# Mutating an antibody Fv against a Micromonosporaceae carrier domain-containing protein

The starting design is an antibody Fv that sits against a carrier domain-containing protein from Micromonosporaceae, covering parts of its helices and nearby loops. All structures and outcomes here are computed predictions, and none has been tested in the laboratory.

Target sequence: MSDQVMALAVARVWREVLGMHHAGPHDGFFDLGGDSLVATKLVARLRKELGIQVSLLTIFENPTIAELVDELQVLDELESDAHA

Starting design: VH: EVKLHQSGAELVNPGASVKISCKAPGYGFIIRVAEWVKQRPGHGLEWIGEILAASGVSNYNEKFKDKATFTADTSSNTAYMQLSSLTSDDSAVYYCAKGNIRYWGQGTTVTVSS VL: DIELTQSPSSMYASLGERVTITCKASQDISTKLNWFQQKPGKSPKTLIYHASKLADGVPSRFSGSGSGQDYSLIISSLEFEDMGIYYCLQRKSSPRTFGGGTKLELK

Backbone model:
């Protein structure tokens, strides 16, 4: 999927899971009050809405929207190889 | 060879609308993201845009944002493109694709009569 | 928009010949490039994705290479069934864009 579709989808889920109206692309998930439990919800939502094999490690290693989108694009490419 | 099945050819009047369907067989071949492409004789291939089926999040080529509307139904593994306010410039073959444009539908010919 | 320039626009080649088709992008596309073959009256068929990955069911005589702005499709030994029009596509930036095509004809 394009960077635009990925960024829009991720940002929406991110804000909903954290219960906030605004988060910048460089704000930290854990700095904004995210924890391991909330990160589990984020993973479940991203798996469902993107159809990508997202893990908790994905979130821990990429704790901003910008970093997460970049990593999810790598995973999107791998998922397209396996099934599409 | 064709894994995406599109709806049949359309002959329509100017100013009308048409809705093209794109269905995958469903045996592990799902439409996660559908993309749409236009081909006219002598004009090559033009990317119309894409839809993330589970959420409906869409991205349109600016050229087509007032022409095309995407929807999807995950329960039927089907994506749709509606073309509105049809003119002779909209007469073309329209393809759906998936997997970052790795798998193509057979195409749907739209002919706008005058 | 990222412009893709294919070269040549058309060519003749003999059976068994090595064929090279190029696609030059107006900016870096980071290997986010697919190659397609289209025969008359048929939908495009994907040959190569991600610049160098061979699609399922595509003969091994097809290969792709390149990085940055410069990409190539190579047919190591041309066969009769390889006649058609070849297109590249960049998927780095929105809108996604296609090259103008290369028509390959048997000599």
């Amino acid at each position: 999927m394009s960077d635009q579709v990925m960024a829009l989808a991720v940002a929406r889920v991110w804000r909903e899971v954290l219960g906030m109206h605004h988060a910048g692309p460089h704000d930290g998930f854990f700095d904004l009050g995210g924890d391991s439990l909330v990160a589990t919800k984020l993973v479940a939502r991203l798996r469902k809405e993107l159809g990508i094999q997202v893990s908790l490690l994905t979130i821990f290693e990429n704790p901003t929207i910008a970093e997460l989108v970049d990593e999810l694009q790598v995973l999107d490419e791998l998922e397209s190889d396996a099934h599409a | 060879e064709v894994k995406l099945h599109q709806s049949g050819a359309e002959l329509v009047n100017p100013g009308a609308s048409v809705k093209i369907s794109c269905k995958a067989p469903g045996y592990g071949f799902i439409i996660r993201v559908a993309e749409w492409v236009k081909q006219r004789p002598g004009h090559g291939l033009e990317w119309i845009g894409e839809i993330l089926a589970a959420s409906g999040v869409s991205n349109y080529n600016e050229k087509f944002k007032d022409k095309a509307t995407f929807t999807a139904d995950t329960s039927s593994n089907t994506a749709y493109m509606q073309l509105s306010s049809l003119t002779s410039d909209d007469s073309a073959v329209y393809y759906c694709a998936k997997g970052n444009i790795r798998y193509w539908g057979q195409g749907t010919t739209v002919t706008v009569s005058s | 928009d990222i412009e893709l320039t294919q070269s040549p626009s058309s060519m003749y080649a003999s059976l068994g010949e090595r064929v090279t088709i190029t696609c030059k992008a107006s900016q870096d596309i980071s290997t986010k490039l697919n190659w397609f073959q289209q025969k008359p009256g048929k939908s495009p068929k994907t040959l190569i994705y991600h610049a160098s990955k061979l699609a399922d069911g595509v003969p091994s005589r097809f290969s792709g290479s390149g990085s940055g702005q410069d990409y190539s499709l190579i047919i190591s030994s041309l066969e009769f069934e390889d006649m058609g029009i070849y297109y590249c596509l960049q998927r780095k930036s929105s809108p996604r864009t296609f090259g103008g095509g290369t028509k390959l004809e048997l000599k």

Residues are numbered sequentially along each chain, not by an antibody numbering scheme. Heavy-chain CDR-H2 lies against the target's N-terminal region, including S2, V5 and L8. Heavy-chain R32 in CDR-H1 spans target L50 and D76. CDR-H3 and the light chain meet the target's acidic C-terminal stretch, where light-chain R91 forms a salt bridge with target E77.

## Heavy-chain R32Y

Heavy-chain R32 forms a salt bridge with target D76, hydrogen-bonds to target S80 and the L50 backbone, and rests against target L50 and G51. What happens with tyrosine in its place?

Prediction: Binding is expected to be much weaker, and the starting design stays. The mutant has no reliable pose. Tyrosine probably cannot replace arginine's positive charge and multiple hydrogen-bond donors.

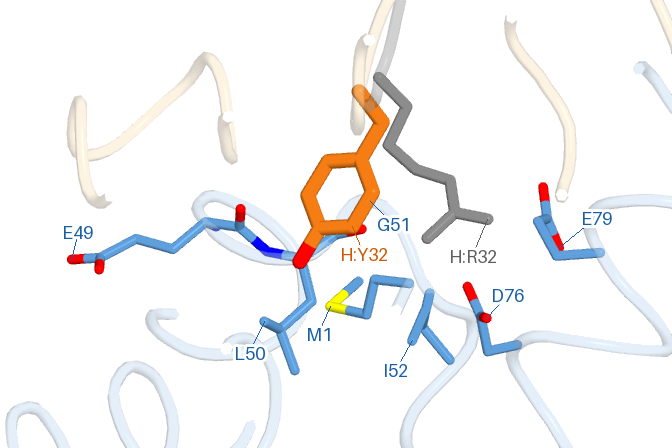
Heavy-chain R32Y laid onto the earlier pose, with the old side chain gray, the new one orange, and target residues including L50 and D76 blue. Dashes in these pictures mark polar contacts in a single prediction; a bond that most other predictions lack is treated as absent in the text.

## Heavy-chain N59I and light-chain S94N

Heavy-chain N59 hydrogen-bonds to target S2 and lies against Q4, which light-chain S94 in CDR-L3 only grazes. How do isoleucine and asparagine compare?

Prediction: Predicted affinity is about the same, so neither mutation is kept. The isoleucine contacts target Q4, V5 and L8, and the new asparagine hydrogen-bonds to target S2 and Q4. Losses may offset these gains: heavy-chain R32 drops its bond to target S80, and heavy-chain V57 its contact with target V5.

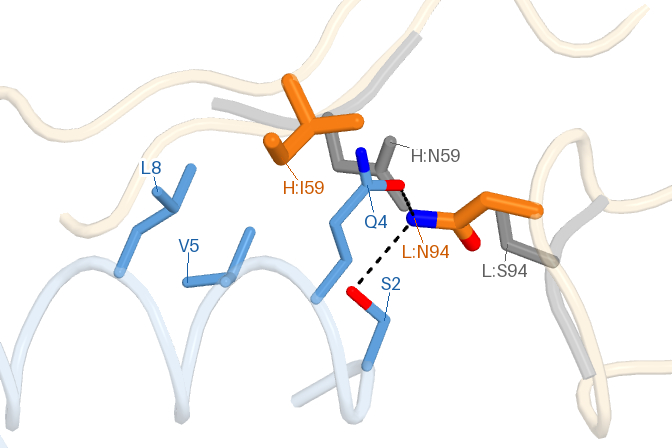
Heavy-chain N59I and light-chain S94N with target S2, Q4, V5 and L8.

## Heavy-chain L52R

Heavy-chain L52 in CDR-H2 nestles against target V5 and L50. What does arginine do here?

Prediction: This mutant is a far poorer predicted binder and is dropped. No dependable placement emerges, plausibly because a long, charged side chain suits these two nonpolar neighbours badly.

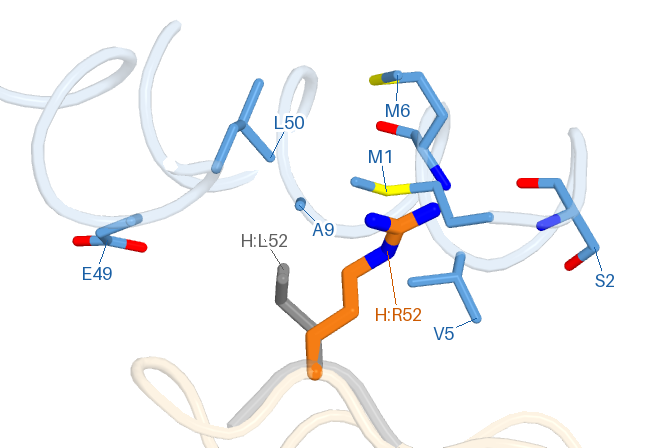
Heavy-chain L52R laid onto the earlier pose, near target M1, V5 and L50.

## Heavy-chain R32W and light-chain K53Y

Heavy-chain R32 pairs with target D76, and light-chain K53 in CDR-L2 with target D81. What if both become aromatic?

Prediction: Predicted affinity is much lower, and both original residues stay. The mutant's contacts are uncertain. Removing two positive charges opposite acidic residues is a likely cause, though their effects cannot be separated.

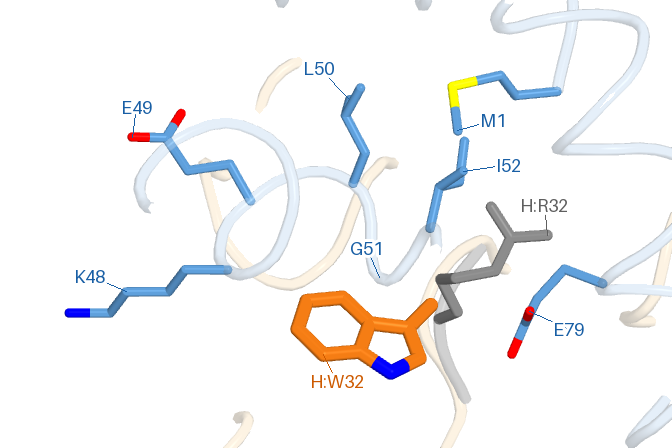
Heavy-chain R32W overlaid on the earlier pose, with target L50, G51 and E79.

## Heavy-chain V33I and E50L

Heavy-chain V33 touches target M1. Heavy-chain E50 hydrogen-bonds to the backbone and side chain of target S2 and also contacts V5. How do isoleucine and leucine fare?

Prediction: The mutant is expected to be a much weaker binder and is set aside. It settles into no clear pose. Leucine cannot accept the hydrogen bonds from target S2, but the bulkier isoleucine may also contribute.

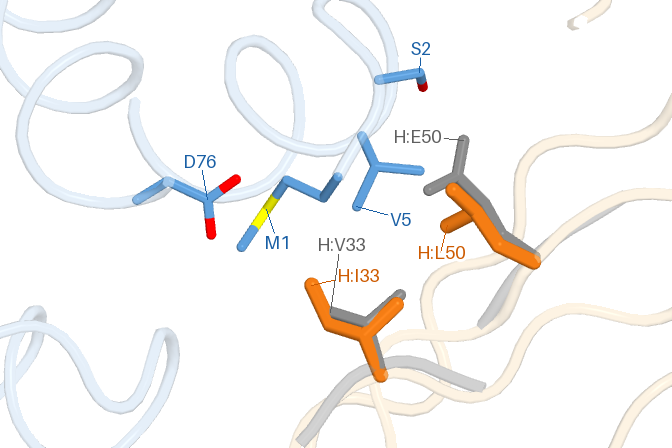
Heavy-chain V33I and E50L laid onto the earlier pose, with target M1, S2 and V5.

## Heavy-chain E50Y

Here heavy-chain E50, the CDR-H2 partner of target S2, changes alone. What follows from tyrosine?

Prediction: Predicted binding is far weaker, so glutamate remains. There is no trustworthy pose to inspect. Tyrosine can hydrogen-bond, but its large ring probably cannot meet both donors of target S2 as a carboxylate does.

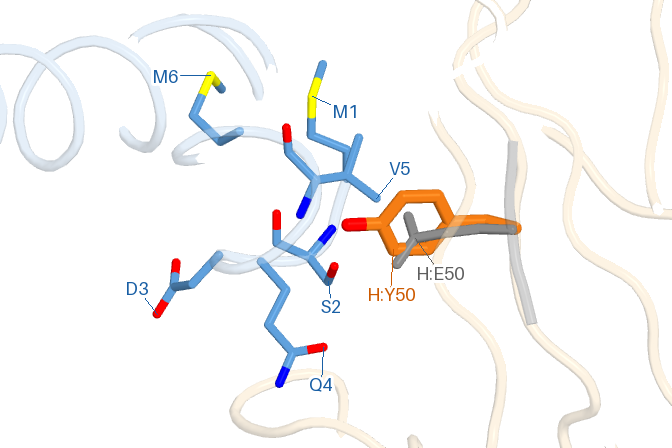
Heavy-chain E50Y overlaid on the earlier pose, near target S2, Q4 and V5.

## Heavy-chain R32L

Besides its polar bonds, heavy-chain R32 leans on target L50 and G51. How does nonpolar leucine compare?

Prediction: Predicted affinity is far lower, and the mutation is discarded. The complex cannot be placed reliably. The result suggests that hydrophobic contact alone does not make up for arginine's salt bridge and hydrogen bonds.

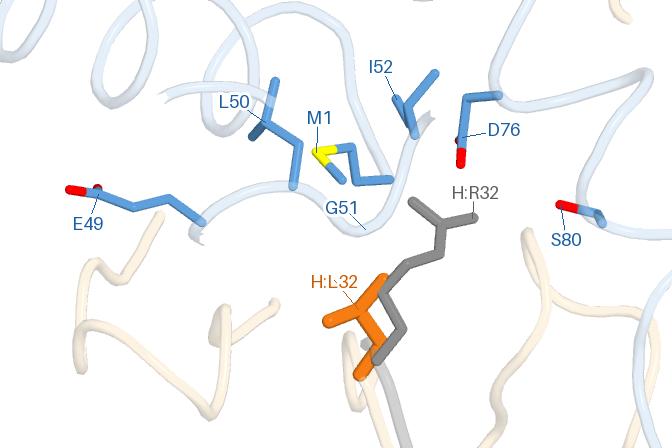
Heavy-chain R32L with target L50, G51, D76 and S80.

## Heavy-chain R32K and R102H

Heavy-chain R32 pairs with target D76, while heavy-chain R102 in CDR-H3 pairs with target D81 and hydrogen-bonds to the S80 backbone. What do lysine and histidine change?

Prediction: The pair makes a much poorer predicted binder and is not kept. Its pose is unresolved. Lysine retains the charge but lacks arginine's branched hydrogen-bonding group, and histidine is shorter and mostly neutral. Either could be responsible.

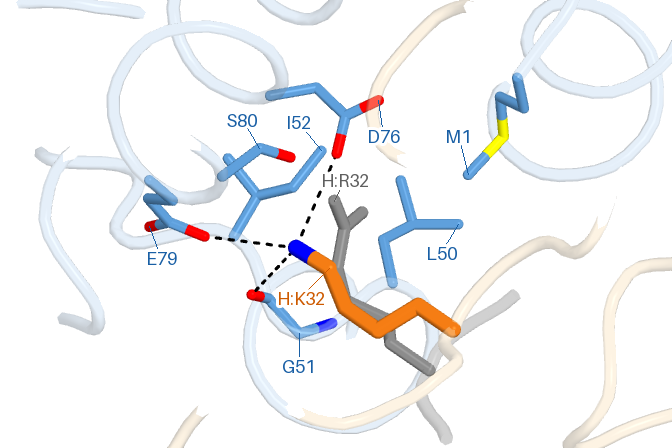
Heavy-chain R32K with target L50, D76 and S80.

## Heavy-chain R32W and A54I

Heavy-chain R32 reaches target L50 and D76, and heavy-chain A54 in CDR-H2 sits against target E49. What is the effect of tryptophan and isoleucine?

Prediction: Predicted binding is much weaker, leaving the starting design as the best design so far. No credible pose is found. Losing arginine may be enough to explain this, so isoleucine's own effect remains unknown.

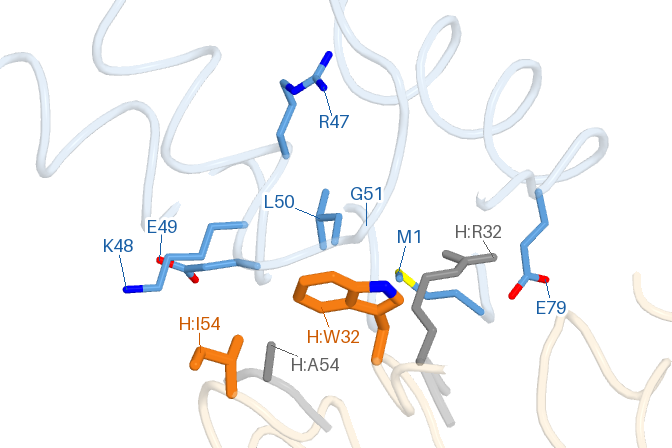
Heavy-chain R32W and A54I with target E49, L50 and G51.

## Heavy-chain Y103I and light-chain Y49M

Heavy-chain Y103 in CDR-H3 rests on target A84, and light-chain Y49 in the framework just brushes target D81. What if they become isoleucine and methionine?

Prediction: Predicted affinity is higher, and both mutations are carried forward. The isoleucine has no lasting target contact, and the methionine still only skims target D81. Elsewhere, heavy-chain R32 gains contact with target E79, and heavy-chain N59 with target V5. Removing the rings may let the Fv settle differently, but the mutated residues' own contacts do not explain the gain, and neither can be credited alone.

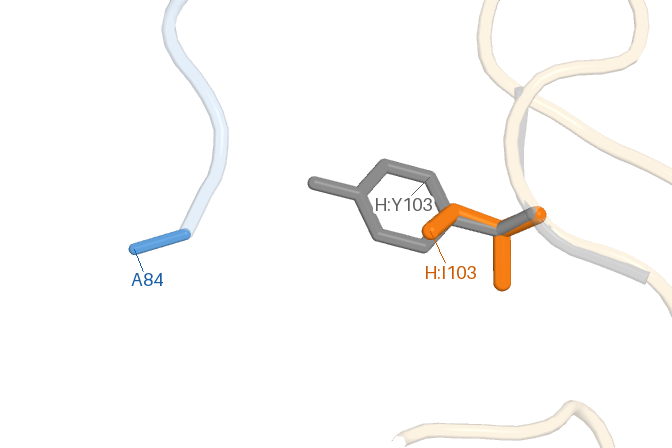
Heavy-chain Y103I with target A84.

## Heavy-chain R32D

In the best design so far, heavy-chain R32 keeps its earlier partners and also contacts target E79 and the D76 backbone. What does reversing its charge do?

Prediction: A far weaker binder is expected, so arginine stays. The mutant has no well-defined pose. Aspartate is probably too short to span the site and may be repelled by target D76 and E79.

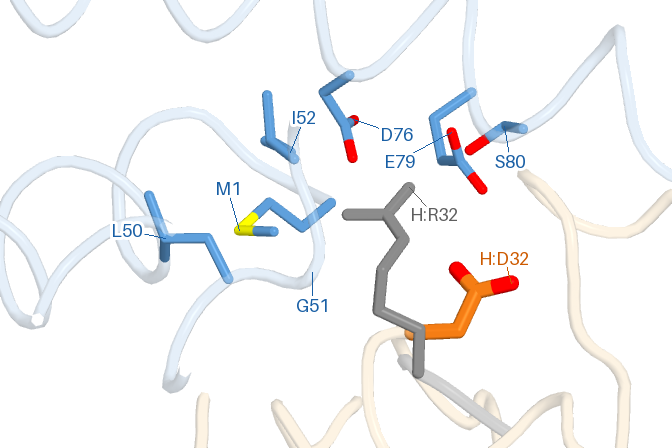
Heavy-chain R32D laid onto the earlier pose, with target D76, E79 and S80.

## Heavy-chain S58T

Heavy-chain S58 in CDR-H2 makes only glancing contact with target V5 and L8. Does threonine's extra methyl group matter?

Prediction: Predicted binding is essentially unchanged, and serine is retained. Threonine only grazes target V5, while heavy-chain L52 trades contact with target E49 for M1. The position seems too peripheral for so small a change to count.

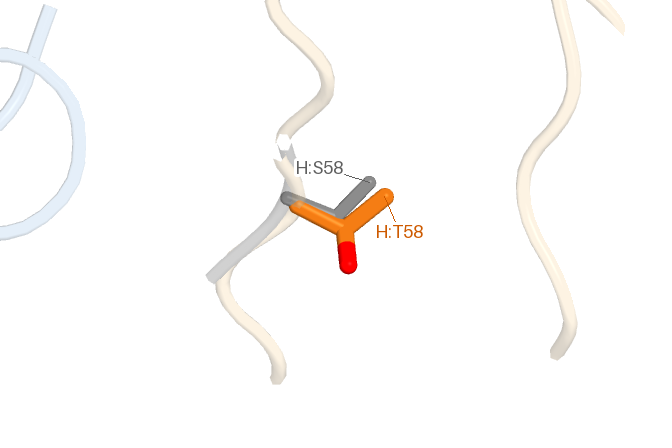
Heavy-chain S58T, with no target residue close enough to draw.

## Heavy-chain I30V

Heavy-chain I30 in CDR-H1 has no consistent contact with the target. How does the smaller valine fare?

Prediction: The mutant is a comparable predicted binder and is not adopted. Valine lightly brushes target A84, so there is probably little interface to gain or lose.

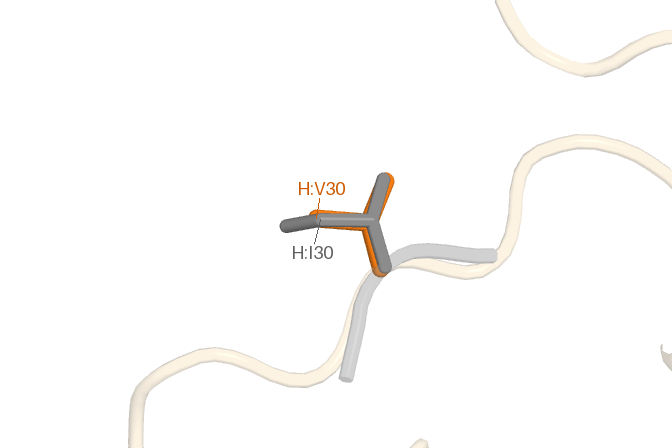
Heavy-chain I30V, with no target residue near enough to show.

## Heavy-chain R32H

Heavy-chain R32 hydrogen-bonds to target S80 and the backbones of target L50 and D76. What happens with histidine, another hydrogen-bond donor?

Prediction: Predicted affinity is much lower, and the mutation is rejected. No reliable contacts can be assigned. Histidine likely lacks both the reach and the steady positive charge of arginine.

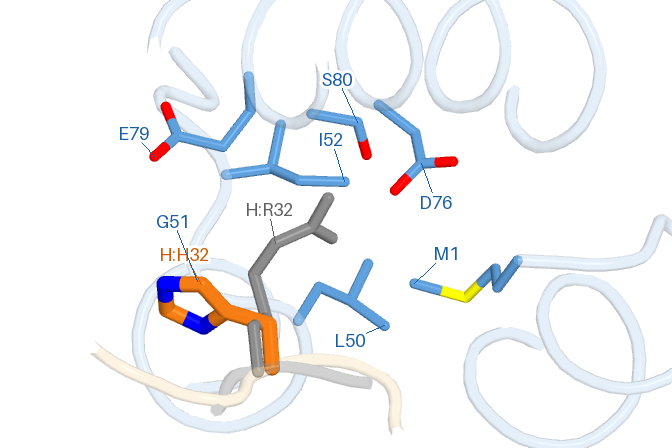
Heavy-chain R32H overlaid on the earlier pose, with target L50, D76 and S80.

## Heavy-chain G28E

Heavy-chain G28 in CDR-H1 scarcely reaches target A84. What does adding an acidic side chain do?

Prediction: Predicted affinity holds about level, and glycine stays. Glutamate makes the same marginal contact, which suggests that its charge remains mostly in solvent.

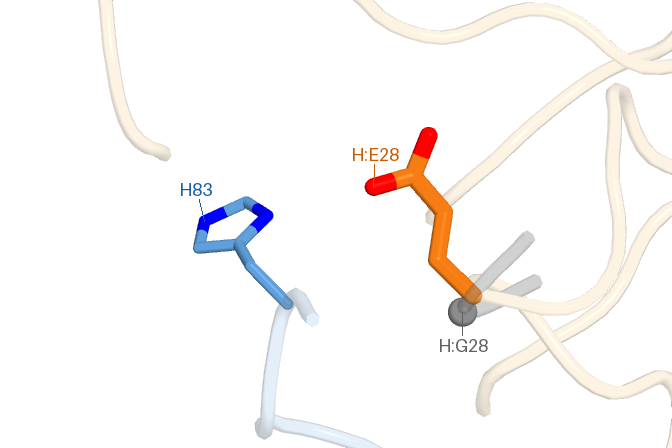
Heavy-chain G28E with target H83.

## Light-chain H50K

Light-chain H50 in CDR-L2 hydrogen-bonds to target E77 and D81. How does lysine compare?

Prediction: This mutant is a better predicted binder, and the mutation is kept. Lysine replaces those bonds with a salt bridge to target D81, while heavy-chain N100 loses its hydrogen bond to the target M1 backbone. A full positive charge probably suits this acidic patch well enough to outweigh the losses.

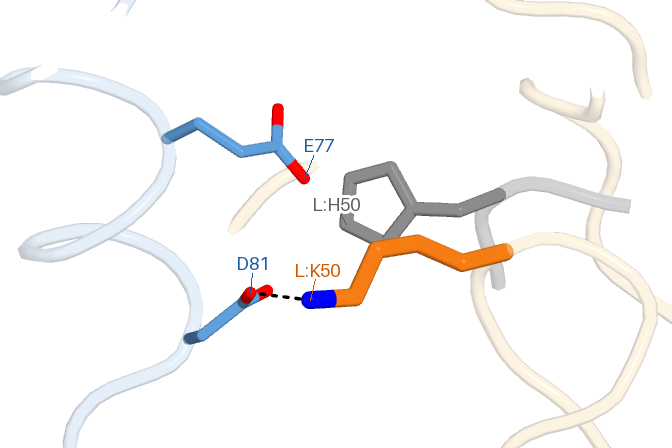
Light-chain H50K with target E77 and D81.

## Heavy-chain Y103I with light-chain Y49M and H50K

The best design overall carries these three mutations. It is expected to be a stronger binder than the starting design, although confidence in its modelled interface is only moderate.

Final design: VH: EVKLHQSGAELVNPGASVKISCKAPGYGFIIRVAEWVKQRPGHGLEWIGEILAASGVSNYNEKFKDKATFTADTSSNTAYMQLSSLTSDDSAVYYCAKGNIRIWGQGTTVTVSS VL: DIELTQSPSSMYASLGERVTITCKASQDISTKLNWFQQKPGKSPKTLIMKASKLADGVPSRFSGSGSGQDYSLIISSLEFEDMGIYYCLQRKSSPRTFGGGTKLELK

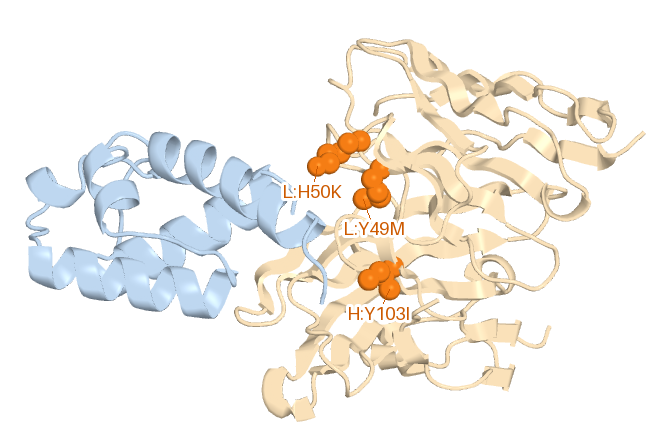
The whole final complex, with the target pale blue, the binder pale orange and the side chains that differ from the start as orange spheres.

## What this target wants from a binder

The predictions favor arginine at heavy-chain position 32, where it combines a salt bridge to target D76 with hydrogen bonds and packing. Tyrosine, leucine, aspartate and histidine each sharply lower predicted affinity. Mutants carrying lysine or tryptophan do too, though always alongside another mutation.

At the target's N-terminus, they favor glutamate at heavy-chain position 50 to hold target S2, and nonpolar leucine at heavy-chain position 52 against target M1, V5 and L50. Along the acidic C-terminal stretch, they favor positive charge: light-chain K50 pairs with target D81, and light-chain R91, which is never varied, with target E77.

There is more freedom around these anchors. The mutations tried at heavy-chain positions 28, 30 and 58 change little, and replacing the tyrosines at heavy-chain 103 and light-chain 49 with isoleucine and methionine is favored as a pair. The predictions argue against replacing heavy-chain R32, putting a bulky or nonpolar residue in place of heavy-chain E50, or bringing arginine's charge into the hydrophobic contact made by heavy-chain L52.